Interviewer: The target is large ribosomal subunit protein eL14, from Rhabditida.

Its sequence is: MVFKRLVQIGRVVFIAKGKDAGKIATVVDVVDGNRVLIDGPSTGVIRSVRNLKDLQLTKFVVKIRVGQRTKGVKEAFDAAKINEQFKKTLWAKKIAQKAVVSLSFLFYIF

The starting minibinder is: SRRMLFFRAAFIAIMILLRNAEDDGALRSLEELTRAIERADFRRIHQIAKDAFRLYPEDALDAYREVVRDNPQFRGISLEEVRRFLFENN

Predicted starting complex, target first:
């Protein structure tokens, strides 16, 4: 059984828009239905409130408590090797896109 | 058709391997699958797709759903038909 990715404490998010676009950070608290507190000391993202419309959920969840202090967020994020794993997924996405394009050309020819 | 089944299997295999890309083995298989497609090496594409379905059986359903969602032209063929095509023997 597969569930959708949920907004939850410890969820790693990708910042798609605004300040720090292109970086990832960890959800530390849920402010309301539209906003979360994120913190990304390992990625240079200063602890701040962001609107969910500017974020994309990743598959990664680190183990932290609600309101976890920045040091603890850094420790959990680094222990789970999130930066390394995220970079692999970005690389994999580029490779998969190339594969899909090539396969589409192959399908067109044959 | 068998042509459509082959290409569906290959598309699904790409997504299976992408979903597991944290695993270095899956990432390497994805790289090799891409190269095989670029070379039109159909035997190799087929083999890598078989291995992906075998190694990650639980991801195949989700990968199938994603491929069909993004490629409506594939809606007429079931995951079971793709599996049967992929694992049949001569």

Designer: Every structure here is computed, and every binding outcome is inferred from those predictions rather than measured.

Interviewer: With the starting binder as the template, what does E22D do?

Designer: It is predicted to be harmless, with no gain, so the template stays. Glu22, in a binder loop, rests against the target's Lys59 and forms a salt bridge with it. The shorter Asp keeps the bridge but gives up the packing, and binder Asp62 loses touch with target Val2. Neither loss seems to matter much.

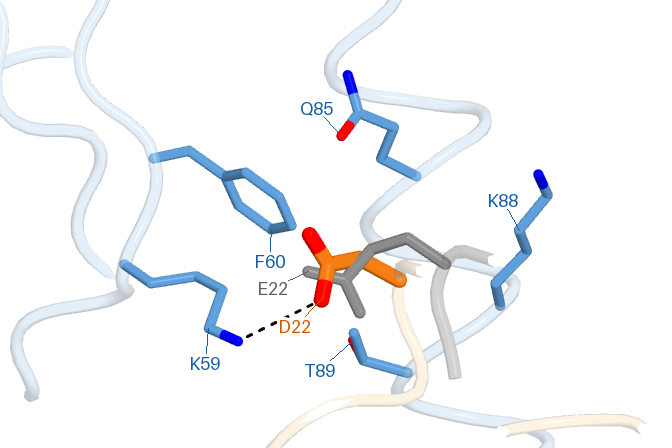
E22D, with the old side chain in gray, the new one in orange, and target residues including Lys59, Phe60 and Gln85 in blue. Only one of the repeated predictions is pictured each time, with dashes for its possible hydrogen bonds; the description keeps to bonds found in a majority of the models.

Interviewer: What about F11Y, in the binder's first helix?

Designer: The modelled interaction is about as strong as before, and Phe11 stays. Either ring lies against the target's Val100 and Leu103, so the added hydroxyl appears to be accommodated without contributing. Elsewhere, binder Thr34 picks up target Ile95, while binder Asp62 again leaves target Val2.

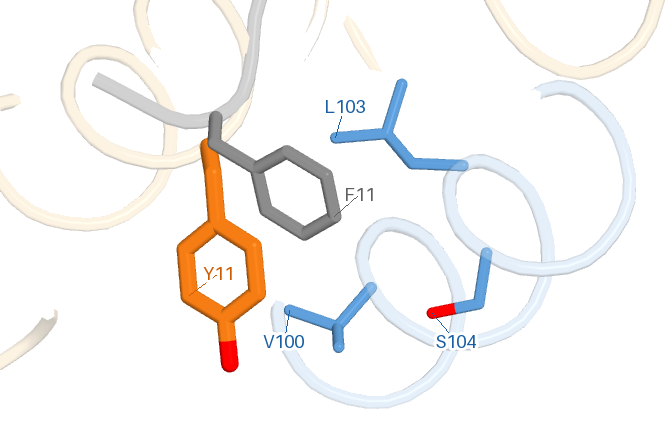
F11Y beside the target's Val100, Leu103 and Ser104.

Interviewer: Further along that helix, how does L18K fare?

Designer: This mutant is expected to be a stronger binder, and it becomes the template. Lys18 meets the same target residues as Leu did, Ala92, Lys93 and Ala96, and the contact between binder Asp62 and target Val2 drops out. The contacts don't explain the gain. Possibly lysine's hydrocarbon stem preserves the packing while its charged tip suits the surrounding water.

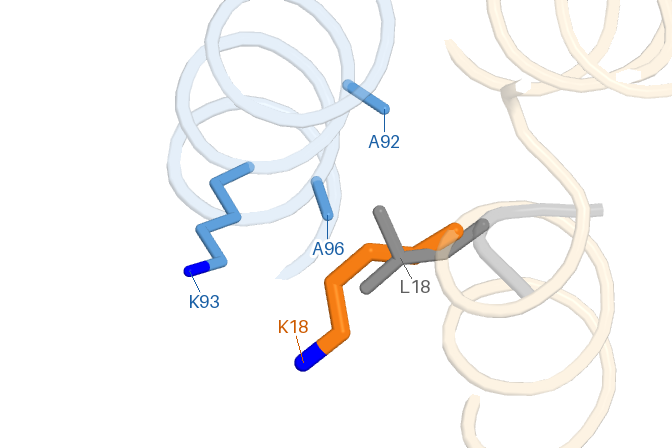
L18K with Ala92, Lys93 and Ala96 of the target.

Interviewer: What happens with F42V, in the third helix?

Designer: The modelled interface holds level, and the mutation is not carried forward. Binder Phe42 touches the target's terminal Phe110, whereas the smaller Val has no lasting contact with the target. That suggests this aromatic pairing is dispensable.

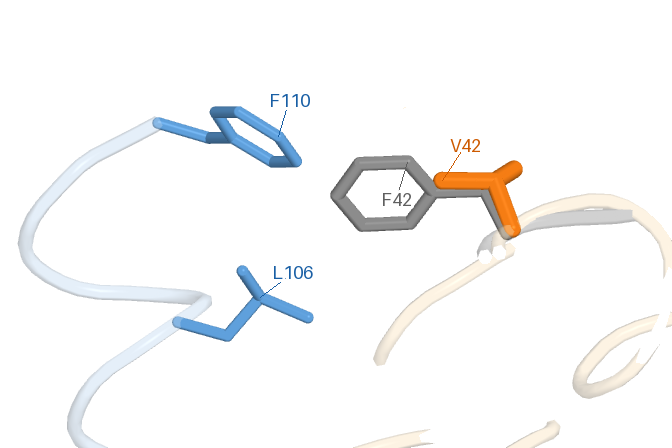
F42V and the target's Leu106 and Phe110.

Interviewer: A21W puts a large ring into a binder loop. What is the result?

Designer: The modelled interaction gets weaker, so Ala21 stays. Alanine only grazes the target's Lys88, Thr89 and Ala92, while Trp presses against its Lys59, Phe60, Gln85, Lys88 and Thr89. Binder Leu30 also gains target Ala96, but the backbone hydrogen bond from binder Arg19 to target Lys59 disappears. Making room for the ring may shift the loop at a cost the extra packing cannot repay.

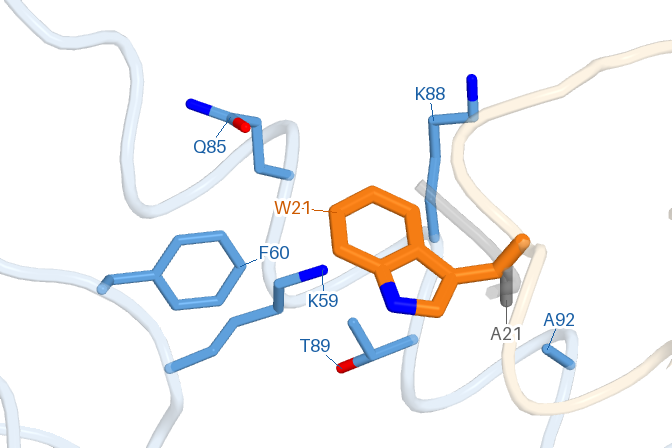
A21W among target residues Lys59, Phe60, Gln85, Lys88, Thr89 and Ala92.

Interviewer: And F7Y, back in the first helix?

Designer: It is expected to bind about equally well, and the template keeps Phe7. That ring contacts the target's Leu103, Leu106 and Phe107. Tyr lets go of Leu106, which binder Phe42 picks up. The binder's Phe11, Ala40 and Phe74 also lose the target's Ser104, Leu106 and Phe107, respectively, so this end of the interface seems to tolerate some rearrangement.

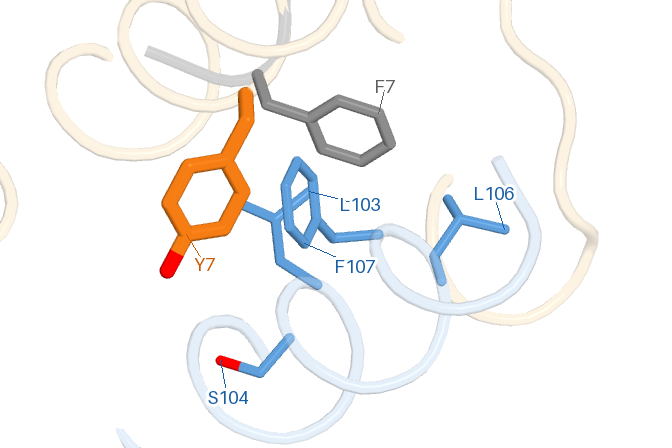
F7Y alongside the target's Leu103, Ser104, Leu106 and Phe107.

Interviewer: How does E22T turn out in the loop?

Designer: The modelled interface improves, and the template now carries L18K+E22T. Glu22's packing and salt bridge with target Lys59 give way to Thr lying against the target's Phe60 and Gln85. A compact side chain with both a methyl and a hydroxyl may suit those aromatic and polar neighbours. Exposed salt bridges often contribute little, because water competes for both charges.

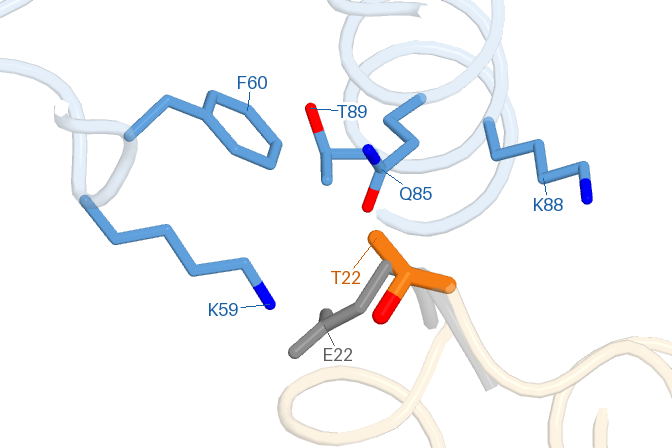
E22T near Lys59, Phe60, Gln85, Lys88 and Thr89 of the target.

Interviewer: Moving to the second helix, what does D24W do?

Designer: It is predicted to be harmful and is left behind. Binder Asp24 forms a salt bridge with target Lys88, which Trp replaces with packing against the target's Lys88 and Trp91. Binder Thr22 gains a backbone hydrogen bond to that lysine, but binder Leu27 loses contact with it, and binder Glu31 loses its hydrogen bond to target Trp91. The cost could come from the missing charge, the added bulk, or both.

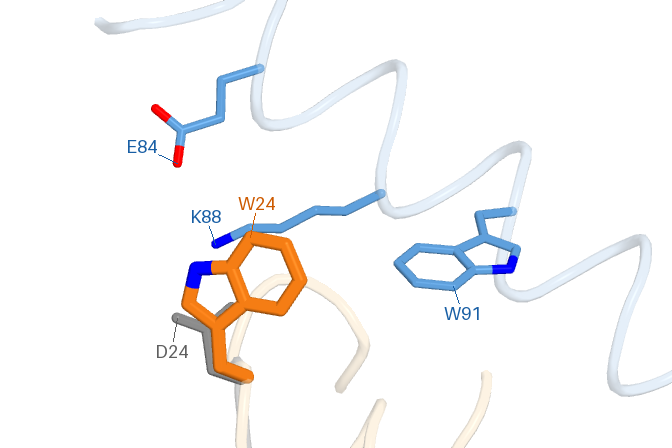
D24W with the target's Glu84, Lys88 and Trp91.

Interviewer: What about L27E, a turn further along?

Designer: This mutant is expected to be a weaker binder, so Leu27 remains. Leucine nestles against the target's Lys88, Trp91 and Ala92, while Glu merely brushes Lys88 and Trp91. Binder Glu31 also loses its hydrogen bond to target Trp91 and its contact with target Ile95. Despite the nearby lysine, this spot appears to need nonpolar bulk more than a negative charge.

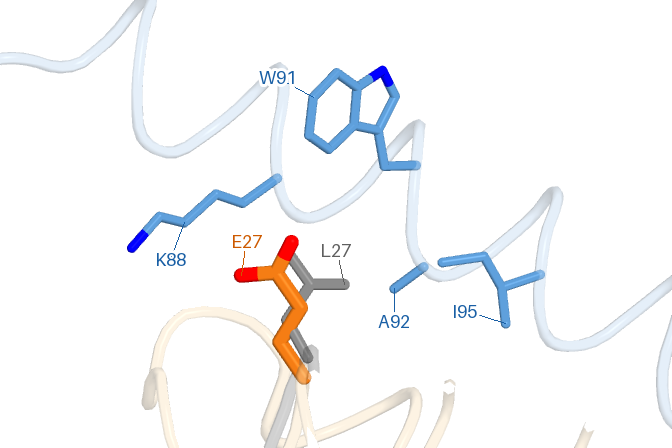
L27E beside target residues Lys88, Trp91, Ala92 and Ile95.

Interviewer: R3K swaps one positive residue for another early in the first helix. What follows?

Designer: The modelled interaction is essentially unchanged, and Arg3 stays. Both side chains lie against the target's Phe107 and Phe110 and hydrogen bond to their backbone. A long stem ending in a hydrogen bond donor seems sufficient.

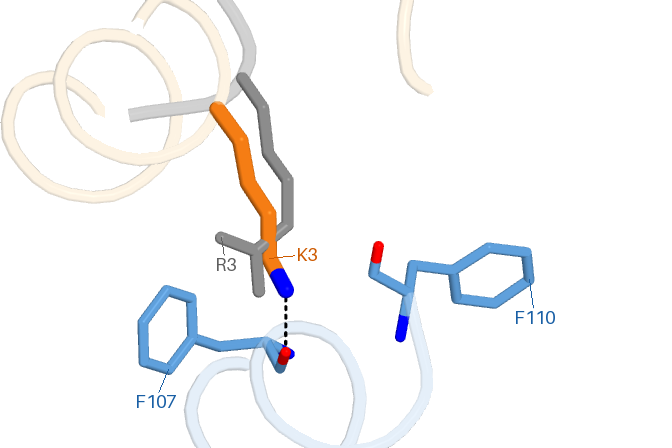
R3K with Phe107 and Phe110 of the target.

Interviewer: Returning to the loop, how does T22Y do?

Designer: The modelled interface deteriorates sharply, and the template keeps Thr22. Tyr still touches target Gln85, but trades the target's Phe60 for Lys59. That exchange alone hardly explains so large a drop. Given the results with Glu, Asp and Thr, a plausible reading is that this position accepts modest side chains and struggles to house a large, rigid ring.

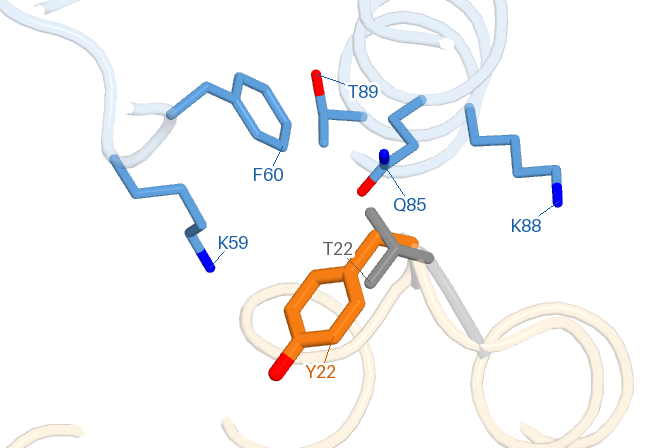
T22Y amid the target's Lys59, Phe60, Gln85, Lys88 and Thr89.

Interviewer: What comes of D62N, in the fourth helix?

Designer: It is predicted to be harmless, though no help, and is not adopted. In the current template, binder Asp62 has no persistent contact with the target, and neither does Asn. Removing the charge probably changes little at the interface.

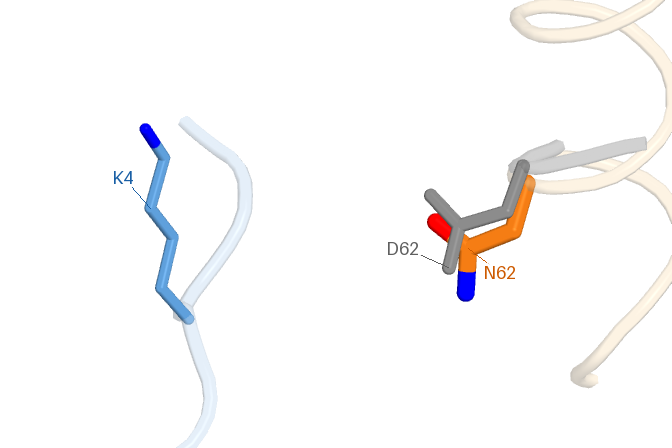
D62N shown with the target's Lys4.

Interviewer: And A40M, in the loop after the second helix?

Designer: The mutant is expected to be neither a stronger nor a weaker binder, so Ala40 stays. Alanine already touches target Leu106, and Met extends to target Phe110 as well. As with F42V, packing against Phe110 from this part of the binder seems to count for little.

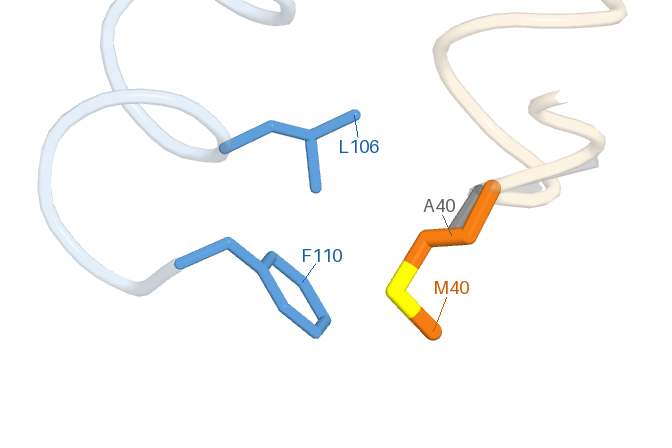
A40M next to target residues Leu106 and Phe110.

Interviewer: What does L27P do in the second helix?

Designer: The modelled interaction gets weaker, and Leu27 is retained. Pro keeps target Trp91 but loses Lys88 and Ala92. Binder Glu31 trades its hydrogen bond to Trp91 for packing and leaves target Ile95, while binder Ala40 leaves target Leu106. New contacts from the binder's Ile14 and Leu30 to the target's Leu103 and Ala96 don't compensate. Both replacements at position 27 suggest that leucine's packing matters, and proline may also distort the helix.

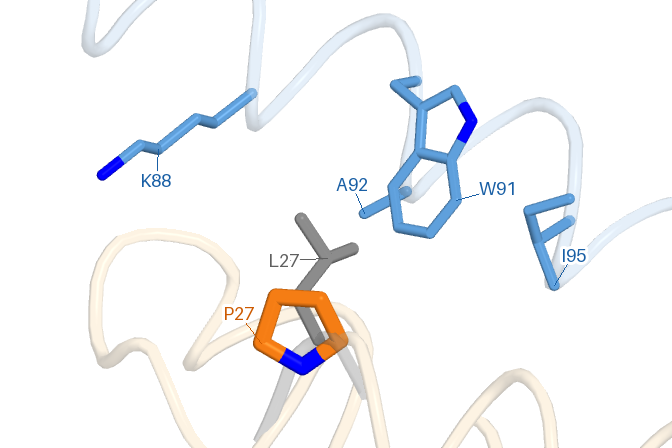
L27P and the target's Lys88, Trp91, Ala92 and Ile95.

Interviewer: How about I14H, in the first helix?

Designer: That mutation is predicted to be harmful, so Ile14 stays. Isoleucine covers a nonpolar patch formed by the target's Ala96, Ala99 and Val100. His loses Ala99, which binder Ile37 picks up. The binder's Phe11, Lys18 and Ala40 also part from the target's Ser104, Ala92 and Leu106, respectively. A flat, polar ring probably fits this patch poorly and unsettles the packing around it.

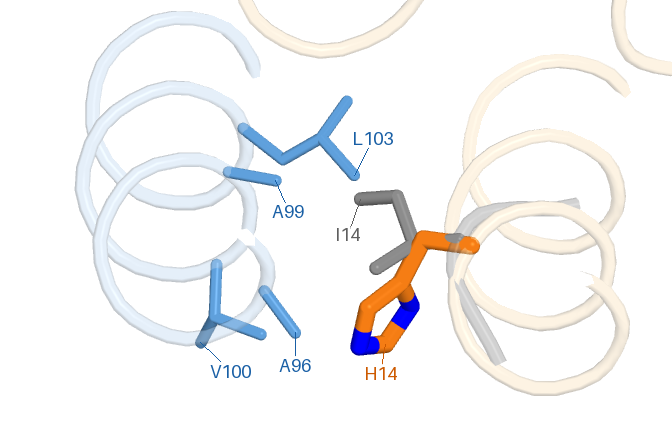
I14H with Ala96, Ala99, Val100 and Leu103 of the target.

Interviewer: What is the effect of T34V, in the second helix?

Designer: The modelled interface is about as good as before, and the template is unchanged. Binder Thr34 contacts the target's Ile95, Lys98 and Ala99, and Val keeps Ile95 and Lys98. The two side chains have similar branched shapes, so the hydroxyl appears unnecessary.

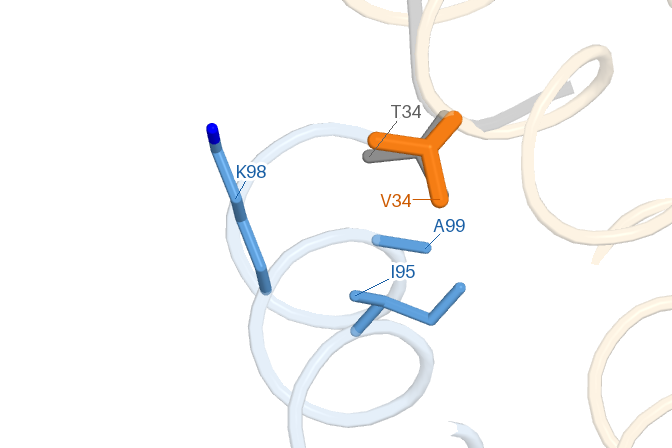
T34V beside the target's Ile95, Lys98 and Ala99.

Interviewer: Which design comes out best overall?

Designer: The one carrying L18K+E22T. It is expected to be a much stronger binder than the starting design, and its interface is predicted with confidence.

Its sequence is: SRRMLFFRAAFIAIMILKRNATDDGALRSLEELTRAIERADFRRIHQIAKDAFRLYPEDALDAYREVVRDNPQFRGISLEEVRRFLFENN

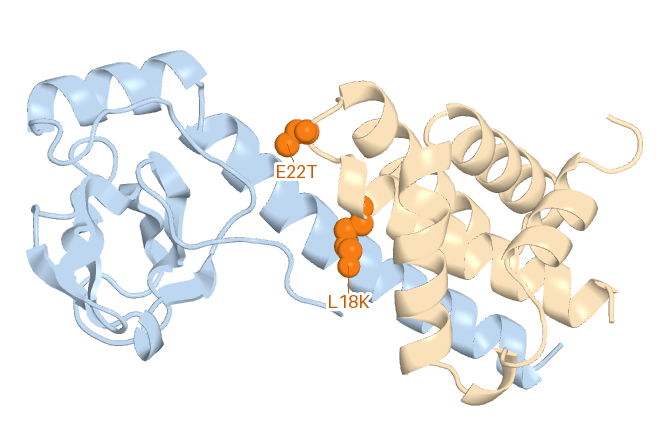
The whole final complex, with the target in pale blue, the binder in pale orange, and the side chains changed by L18K+E22T as orange spheres.

Interviewer: What does this target want from a binder?

Designer: The predictions favor a largely nonpolar face, built from the binder's first two helices, along the target helix from Lys88 to Phe107. The clearest cases are binder Ile14, over the target's Ala96, Ala99 and Val100, and binder Leu27, beside target Trp91. Both appear to need aliphatic side chains. Binder positions 7 and 11 meet target Leu103 with either Phe or Tyr, and position 3 reaches the target's terminal backbone with either Arg or Lys.

Around that face, the models prefer Lys to Leu at binder position 18 and a compact Thr at 22. They also favor keeping binder Asp24 paired with target Lys88. The hydrogen bond from binder Glu31 to target Trp91 vanishes in several mutants predicted to be weaker, although no mutation tests it alone.

They disfavor large aromatic rings at binder positions 21, 22 and 24, Glu or Pro at 27, and His at 14. Touching more of the target is not enough, since Met40 and Trp21 both add contacts without strengthening the modelled interaction.